# Mutating an antibody Fv against an Mrr-like domain protein

## The starting design and how it sits

The starting design is an antibody Fv set against a largely helical face of its target, the restriction system protein Mrr-like N-terminal domain-containing protein from Micrococcaceae.

Target sequence: MTNAPDIAQWILDAIHKEKNVYQEAIVPRIAETFGDEWVYTNENGHPAINRDVLKSLRKLRDASVVWNREERCWSVVDAS

Starting design: VH: QVQLVQSGAEVKKTGSSVKVSCKASGYDFDLNVIHWVRQAPGQALEWMGHFNLVFDETKYNDKFKGRVTLTVDRSMSTAYMELSSLRSEDTAMYYCKTWYGYNAYWGQGTMVTVSS VL: DIVMTQSPDSLAVSLGERATINCKSSQSLRSKNNRQNGLTWYQQKPGQPPKLLIYWASIRSSGVPDRFSGSGSGTDFTLTISSLQAEDVAVYYCQNNLNTPYTFGQGTKVEIK

The predicted pose of the binder on its target:
Amino acid sequence: MTNAPDIAQWILDAIHKEKNVYQEAIVPRIAETFGDEWVYTNENGHPAINRDVLKSLRKLRDASVVWNREERCWSVVDAS
Amino acid sequence: QVQLVQSGAEVKKTGSSVKVSCKASGYDFDLNVIHWVRQAPGQALEWMGHFNLVFDETKYNDKFKGRVTLTVDRSMSTAYMELSSLRSEDTAMYYCKTWYGYNAYWGQGTMVTVSS
Amino acid sequence: DIVMTQSPDSLAVSLGERATINCKSSQSLRSKNNRQNGLTWYQQKPGQPPKLLIYWASIRSSGVPDRFSGSGSGTDFTLTISSLQAEDVAVYYCQNNLNTPYTFGQGTKVEIK
């Protein structure tokens, strides 16, 4: 069954393929693909990802994937 | 740039089948869901079904009573919708659609005209 | 199947005035899992595919002007265009996105008075 690590891996795959993934932009895709129990609207009115998924994502990503707090976006840092 | 490019218009006879293609580019085809929606001339939009490429799972609108078959070709990043046993009321514009980024992206539409 | 009913079927509004479109679902669109309403609004101009405006009843899609807003919960939803512009002439559709089949309303045609 779908669980937080599986969704986190899917997000990581998306980040590597798309190079820039905005958290708010991927939320509807998560809901459509995995189910609406994995997303919510936070207190600021923004689409948000289940916290266990984000925790798993932090464990899975390496230094090539960076989070930009201001833009709320994951990016790939390309050494080449 | 996300693009969904559909096959060209079709003219079909009652009782035959049509297969519409939808070629995706500019996003991660294998990590997404493709929906098919149709619209008869002057009528409302009608959801036909979707293919979830993450799970290889389809769901269909039972209105079509099994006449719709959704398939994909991952090597060509192409989705297909086949509608069998065509009737005159199946005359419509057929769209594929996916969600990416902050938006939904639609194909340009494929007009299917069914005559006796 | 969830039946989506829009009102009115057509609407004529003067430039710069408010346009209000209602959508009623035959069943609650409120998700038991996350309490969000699975209600989407689309705009469709002649000869074009639909364009996403609003999802989850109230969240504007990227590039959608601030004059468009969505509200409502459960079974009763509203799309508001606060100051109608010439480019807003279109047919507007609501859609159930909670449960398959993802049914659409019949559409509301908005014209300039």
């Amino acid at each position: 069954m779908t669980n937080a690590p599986d969704i986190a891996q899917w997000i990581l795959d998306a980040i590597h393929k798309e190079k820039n993934v905005y958290q708010e932009a991927i939320v509807p895709r998560i809901a459509e693909t995995f189910g609406d129990e994995w997303v919510y609207t936070n207190e600021n009115g923004h689409p948000a990802i289940n916290r266990d998924v984000l925790k798993s994502l932090r464990k899975l990503r390496d230094a090539s994937v960076v989070w930009n707090r201001e833009e709320r976006c994951w990016s790939v840092v390309d050494a080449s | 740039q996300v693009q969904l490019v559909q096959s060209g218009a079709e003219v079909k006879k009652t009782g035959s089948s049509v297969k519409v293609s939808c070629k995706a580019s500019g996003y991660d085809f294998d990590l997404n869901v493709i929906h098919w929606v149709r619209q008869a001339p002057g009528q409302a939009l009608e959801w036909m079904g979707h293919f979830n490429l993450v799970f290889d799972e389809t769901k269909y609108n039972d209105k079509f009573k099994g006449r719709v078959t959704l398939t994909v070709d991952r090597s060509m990043s192409t989705a297909y919708m086949e509608l069998s046993s065509l009737r005159s009321e199946d005359t419509a514009m057929y769209y594929c659609k996916t969600w990416y980024g902050y938006n939904a992206y639609w194909g340009q539409g494929t007009m299917v005209t069914v005559s006796s | 199947d969830i039946v989506m009913t829009q009102s009115p079927d057509s609407l004529a509004v003067s430039l710069g005035e408010r346009a209000t479109i209602n959508c009623k679902s035959s069943q609650s669109l409120r998700s038991k899992n996350n309490r969000q309403n699975g209600l989407t609004w689309y705009q469709q101009k002649p000869g074009q595919p639909p364009k996403l405006l609003i999802y989850w009843a109230s969240i504007r899609s990227s590039g959608v002007p601030d004059r468009f807003s969505g509200s409502g919960s459960g079974t009763d939803f509203t799309l508001t265009i606060s100051s109608l512009q010439a480019e807003d002439v279109a047919v507007y559709y609501c859609q159930n996105n909670l449960n398959t089949p993802y049914t659409f309303g019949q559409g509301t045609k908005v014209e300039i008075k």

All structures are computed, and each effect reflects how a structure prediction model rates the interface, not a measurement. Numbering is sequential along each chain rather than by an antibody scheme.

The first heavy-chain loop lies along target Trp10 to Glu18 and reaches Arg29 and Glu32. The second covers target Thr33 and Phe34, while the third meets Glu18 and the stretch from Tyr22 to Arg29. Light-chain residues touch target Val27, Pro28, Pro47 and the segment from Asp36 to Thr41. Each step is compared with the current lead, initially this design.

## Step 1: heavy-chain Leu31 to Phe

Leu31 rests against target Trp10, Asp13 and Ala14, and its backbone hydrogen-bonds to Trp10. With Phe, predicted affinity decreases, and Leu stays. Only the packing against Trp10 survives, and neighbouring heavy-chain Asn32 loses its hydrogen bond to target Arg29. The ring probably fits this helix surface less well.

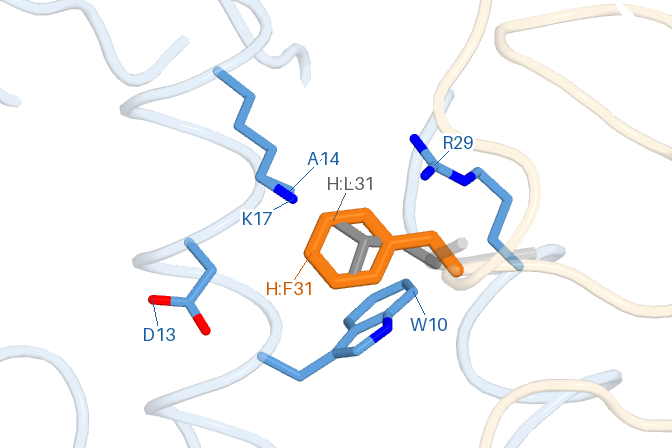
Heavy-chain Leu31 to Phe near target Trp10, Asp13 and Ala14, with the old side chain gray, the new one orange and target residues blue. The close-ups each come from a single predicted structure, whose polar contacts are dashed; the text follows the consensus of the predictions, so the two can differ.

## Step 2: heavy-chain Tyr100 to Pro

Tyr100 touches target Glu18 and Arg29 and hydrogen-bonds to the former. The Pro variant is a poorer predicted binder and is dropped. The model cannot place it reliably, but losing the ring and constraining the loop backbone are both plausible costs.

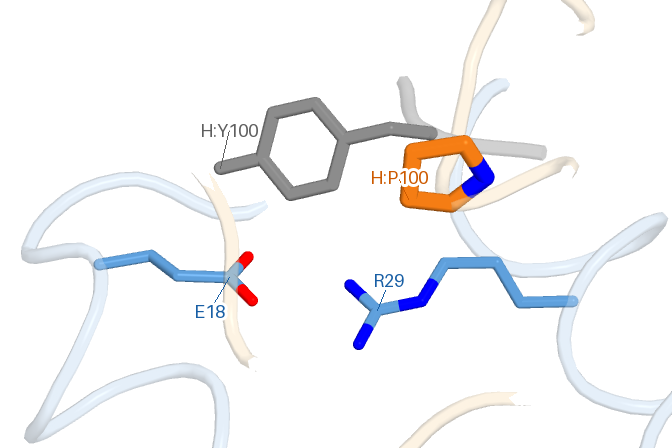
Heavy-chain Tyr100 to Pro, with target Glu18 and Arg29.

## Step 3: heavy-chain Gly101 to Leu

Gly101 only grazes target Ala25 and Arg29. By the model, the Leu variant is far less likely to bind, so Gly remains. No dependable pose emerges. The loop may need glycine's small size or backbone freedom.

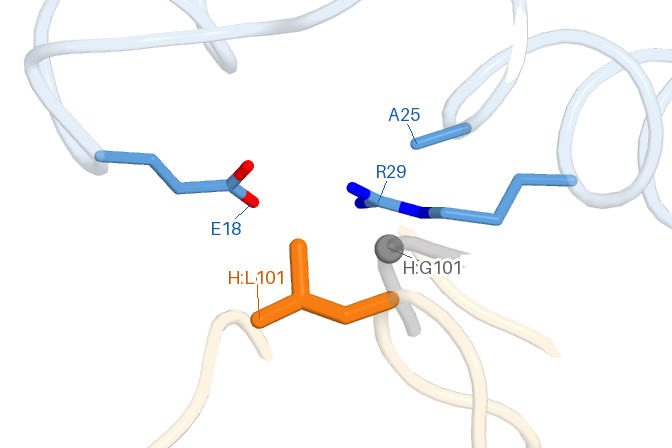
Heavy-chain Gly101 to Leu, with target Glu18, Ala25 and Arg29.

## Step 4: light-chain Ile59 to Tyr

Ile59 leans on target Pro47. Tyr is predicted to be tolerated, with no clear gain, and is not adopted. It also contacts Pro47, suggesting that either bulky side chain can cover this nonpolar ring.

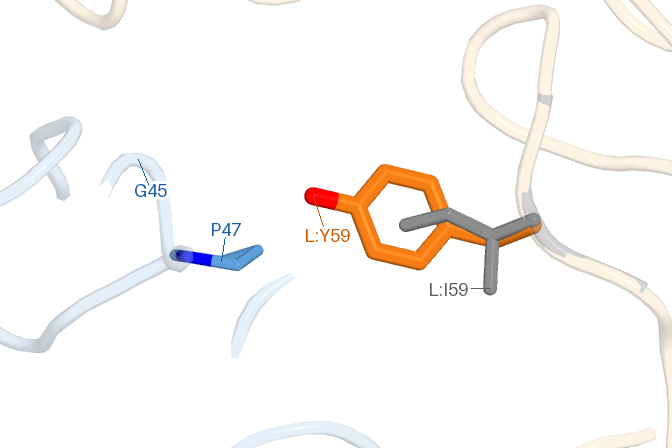
Light-chain Ile59 to Tyr near target Gly45 and Pro47, with the old binder overlaid on the new pose.

## Step 5: heavy-chain Tyr100 to Phe

This mutation removes the hydroxyl from Tyr100, a hydrogen-bond partner of target Glu18. Predicted affinity increases, and the variant becomes the current lead. Phe still touches Glu18 and Arg29, and light-chain Trp56 gains contact with target Pro28. The ring seems to be what matters: the lost bond may not have repaid the cost of stripping water from the hydroxyl.

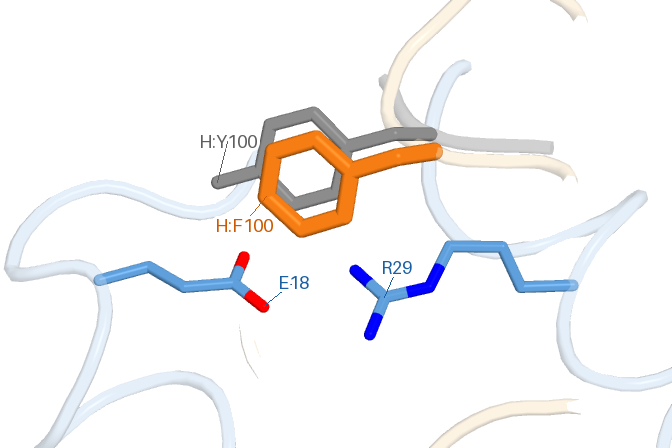
Heavy-chain Tyr100 to Phe, with target Glu18 and Arg29.

## Step 6: light-chain Ile59 to Gly

Ile59 still covers target Pro47 in the current lead. The Gly variant ranks lower and is set aside. Gly makes no lasting target contact. Read alongside the Tyr result, this suggests that covering Pro47 is useful, although added loop flexibility could also contribute.

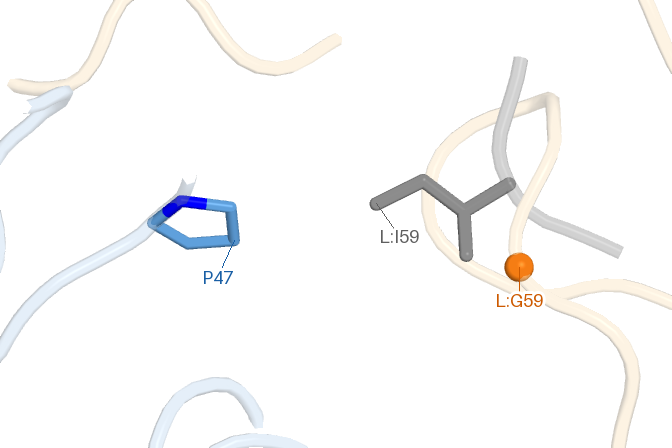
Light-chain Ile59 to Gly, with target Pro47.

## Step 7: heavy-chain Tyr102 to Asn

Tyr102 lies over target Glu24 and Ala25. The mutation is predicted to be damaging and is not kept. Asn merely brushes Ala25, so the short polar side chain probably cannot replace the ring's broad surface.

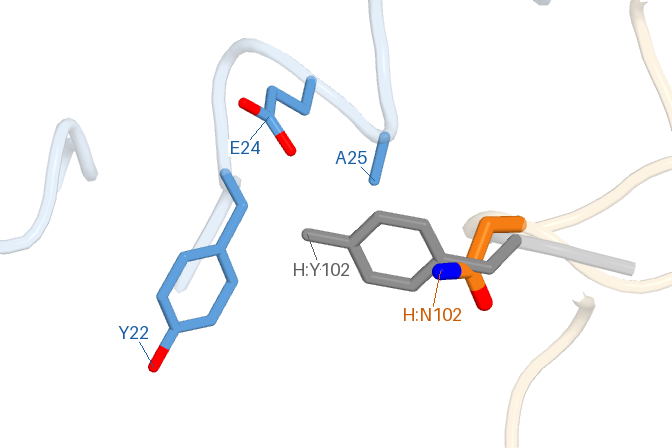
Heavy-chain Tyr102 to Asn, with target Tyr22, Glu24 and Ala25.

## Step 8: heavy-chain Trp99 to Tyr

Trp99 sits against target Pro28 and Arg29. Predicted affinity decreases with Tyr, and Trp is retained. Tyr touches target Glu32 instead, while light-chain Trp56 also loses Pro28. A single ring appears too small to span the original patch.

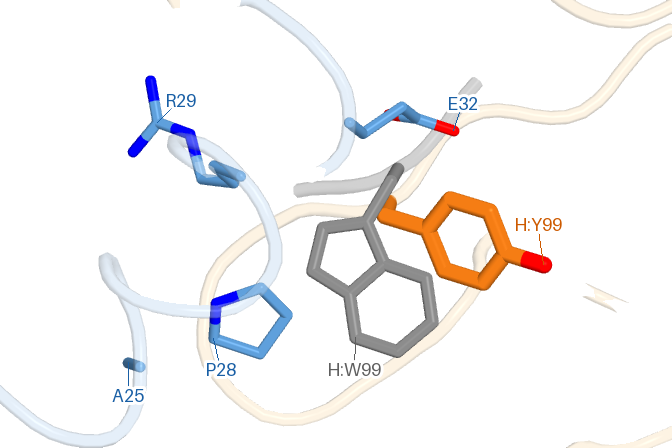
Heavy-chain Trp99 to Tyr, with target Pro28, Arg29 and Glu32.

## Step 9: heavy-chain Tyr102 to Phe

Here Tyr102, on target Glu24 and Ala25, loses only its hydroxyl. The variant ranks about level, and the current lead stands. Phe keeps both contacts and adds target Tyr22. Together with the Asn result, this points to the ring as the useful part.

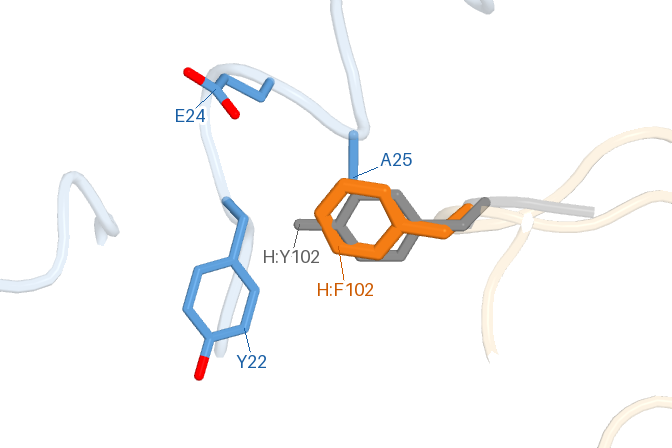
Heavy-chain Tyr102 to Phe, with target Tyr22, Glu24 and Ala25.

## Step 10: heavy-chain Trp99 to Ile

The indole of Trp99, against target Pro28 and Arg29, gives way to a branched aliphatic group. The result is a poorer predicted binder, which is discarded. Like Tyr, Ile trades those contacts for target Glu32, so hydrophobicity without Trp's reach seems insufficient.

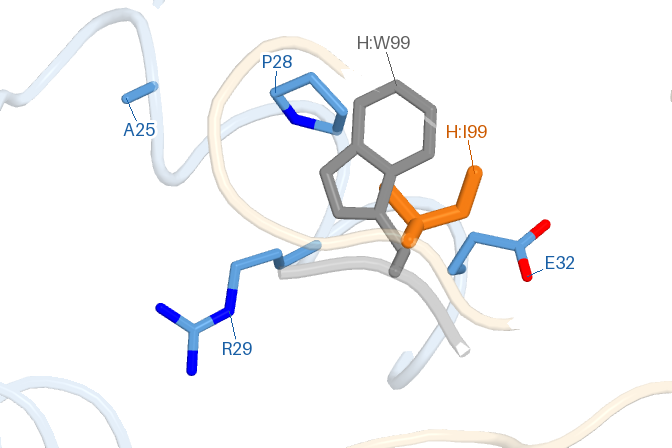
Heavy-chain Trp99 to Ile, with target Pro28, Arg29 and Glu32.

## Step 11: light-chain Asn34 to Arg

Asn34 touches target Val39 and Tyr40 and hydrogen-bonds to the Asp36 backbone, while its own backbone bonds to Thr41. Predicted affinity is essentially unchanged, and Asn stays. Arg finds no stable partner, and light-chain Ser31 and Asn33 lose their bonds to target Asp36. New contacts may compensate: light-chain Asn33 bonds to the target Val39 backbone, and light-chain Arg35 and Trp56 meet target Tyr40.

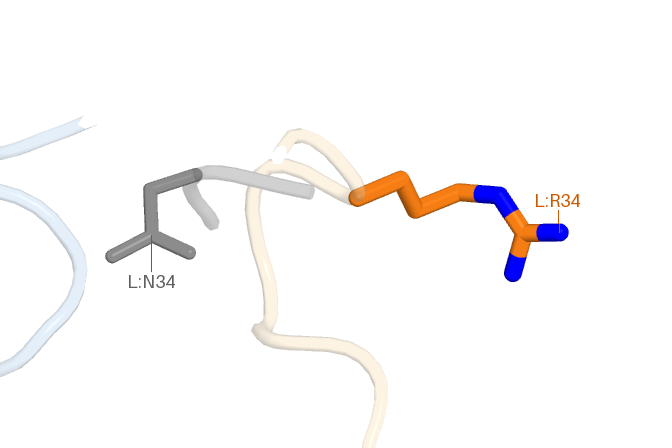
Light-chain Asn34 to Arg, with the old binder overlaid on the new pose and no target residue near enough to draw.

## Step 12: heavy-chain Asn32 to His

Asn32 hydrogen-bonds to target Arg29. His is predicted to be advantageous and joins Phe100 in the current lead. It keeps the bond and also lies against Arg29, which heavy-chain Phe100 no longer touches. An imidazole offers a polar atom and a flat face together, which may explain the gain, though contacts shift elsewhere too.

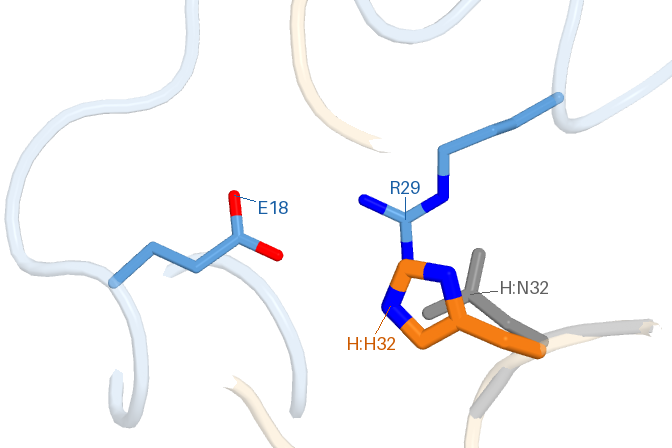
Heavy-chain Asn32 to His, with target Glu18 and Arg29.

## Step 13: heavy-chain Phe55 to Leu

Phe55 contacts target Thr2 and Phe34. The Leu variant ranks higher and takes over as the current lead. Leu retains only Phe34, while heavy-chain Asp28 gains a salt bridge to target Lys17. The smaller side chain may let the loops settle better. That bridge also appears in the lower-ranked Leu31 to Phe variant, so it does not guarantee a gain.

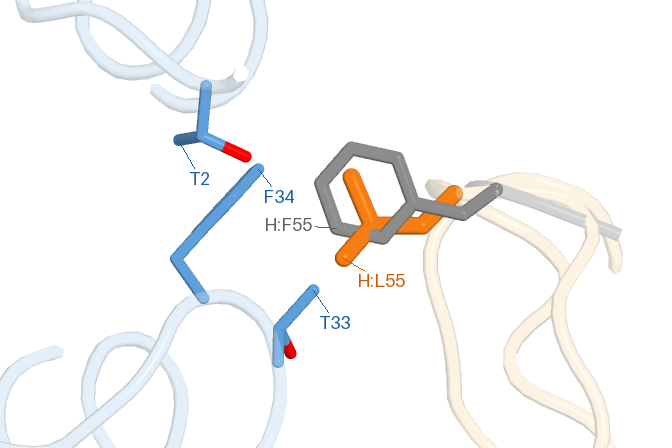
Heavy-chain Phe55 to Leu, with target Thr2, Thr33 and Phe34.

## Step 14: heavy-chain Gly101 to Tyr

Gly101 now just skims target Ala25. The model finds the Tyr variant less likely to bind, and Gly is kept. Tyr does contact Ala25 and hydrogen-bond to the target Asn20 backbone, so contacts do not explain the loss. Since Leu also fares poorly, the loop's shape may depend on glycine.

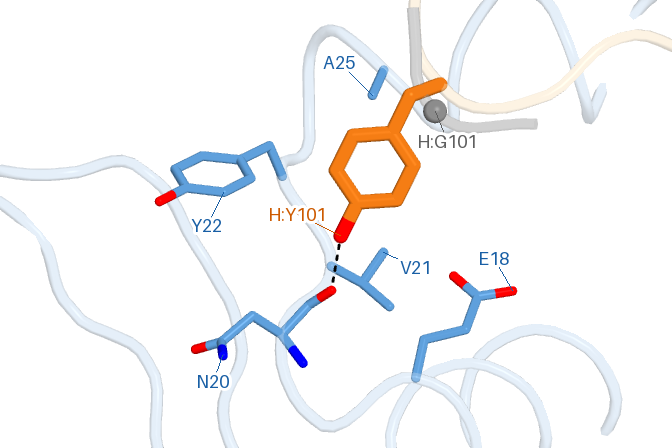
Heavy-chain Gly101 to Tyr, with target Asn20, Tyr22 and Ala25.

## Step 15: heavy-chain Tyr102 to Phe

Tyr102 still rests on target Glu24 and Ala25, now in a heavy chain carrying His32 and Leu55. Phe is again predicted to be tolerated, without displacing the current lead. It holds those contacts and adds target Tyr22, so the hydroxyl appears dispensable in both backgrounds.

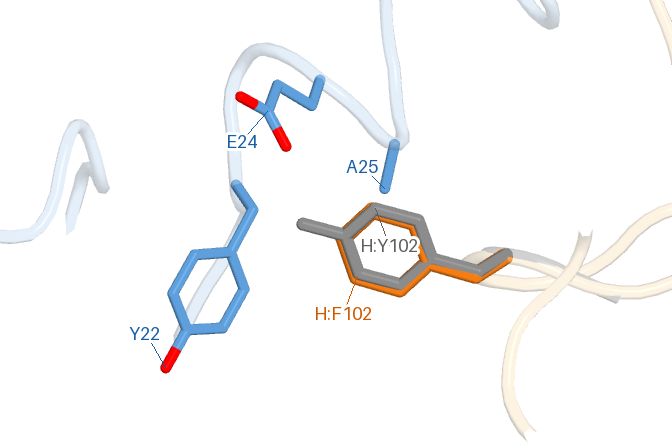
Heavy-chain Tyr102 to Phe, with target Tyr22, Glu24 and Ala25.

## Step 16: heavy-chain Ala104 to Arg

Ala104 has no persistent contact with the target. The Arg variant ranks about the same and is not carried forward. Arg forms a salt bridge with target Glu32, but desolvating the charges and ordering a long side chain may cancel the benefit.

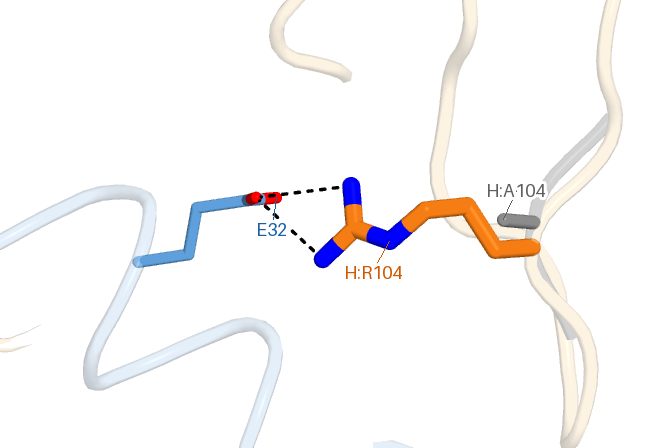
Heavy-chain Ala104 to Arg, with target Glu32.

## The final design

The best design combines three heavy-chain mutations: Tyr100 to Phe, Asn32 to His and Phe55 to Leu. It is a far better predicted binder than the start, and its interface is modelled with confidence.

Final design: VH: QVQLVQSGAEVKKTGSSVKVSCKASGYDFDLHVIHWVRQAPGQALEWMGHFNLVLDETKYNDKFKGRVTLTVDRSMSTAYMELSSLRSEDTAMYYCKTWFGYNAYWGQGTMVTVSS VL: DIVMTQSPDSLAVSLGERATINCKSSQSLRSKNNRQNGLTWYQQKPGQPPKLLIYWASIRSSGVPDRFSGSGSGTDFTLTISSLQAEDVAVYYCQNNLNTPYTFGQGTKVEIK

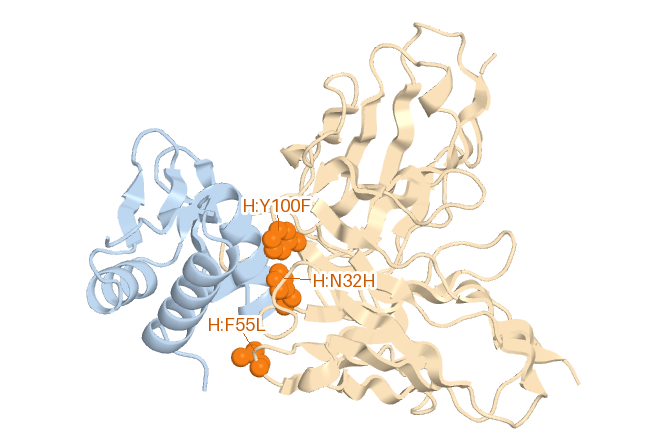
The final complex, with the target pale blue, the binder pale orange and the mutated side chains as orange spheres.

## What this target wants from a binder

The predictions favor rings in the third heavy-chain loop: Trp99 on target Pro28 and Arg29, Phe100 on Glu18, and Tyr or Phe at position 102 over Glu24 and Ala25, with Gly101 between them. Elsewhere in the heavy chain they favor His32 against target Arg29, and Leu over Phe at both 31, beside target Trp10, and 55, beside target Phe34. Heavy-chain Asp28, His35 and Asn52 supply polar links to target Lys17, Glu32 and Thr33, though no mutation tests them.

Light-chain position 59 does better with Ile or Tyr than with Gly, although in the final model target Pro47 is covered by light-chain Gln36 and Trp56. Light-chain position 34 accepts Asn or Arg.

In the heavy chain, the predictions argue against shrinking Trp99, putting Pro at 100, adding bulk at 101 or removing the ring at 102. An added hydrogen bond or salt bridge does not by itself raise predicted affinity; side-chain fit appears to count for more.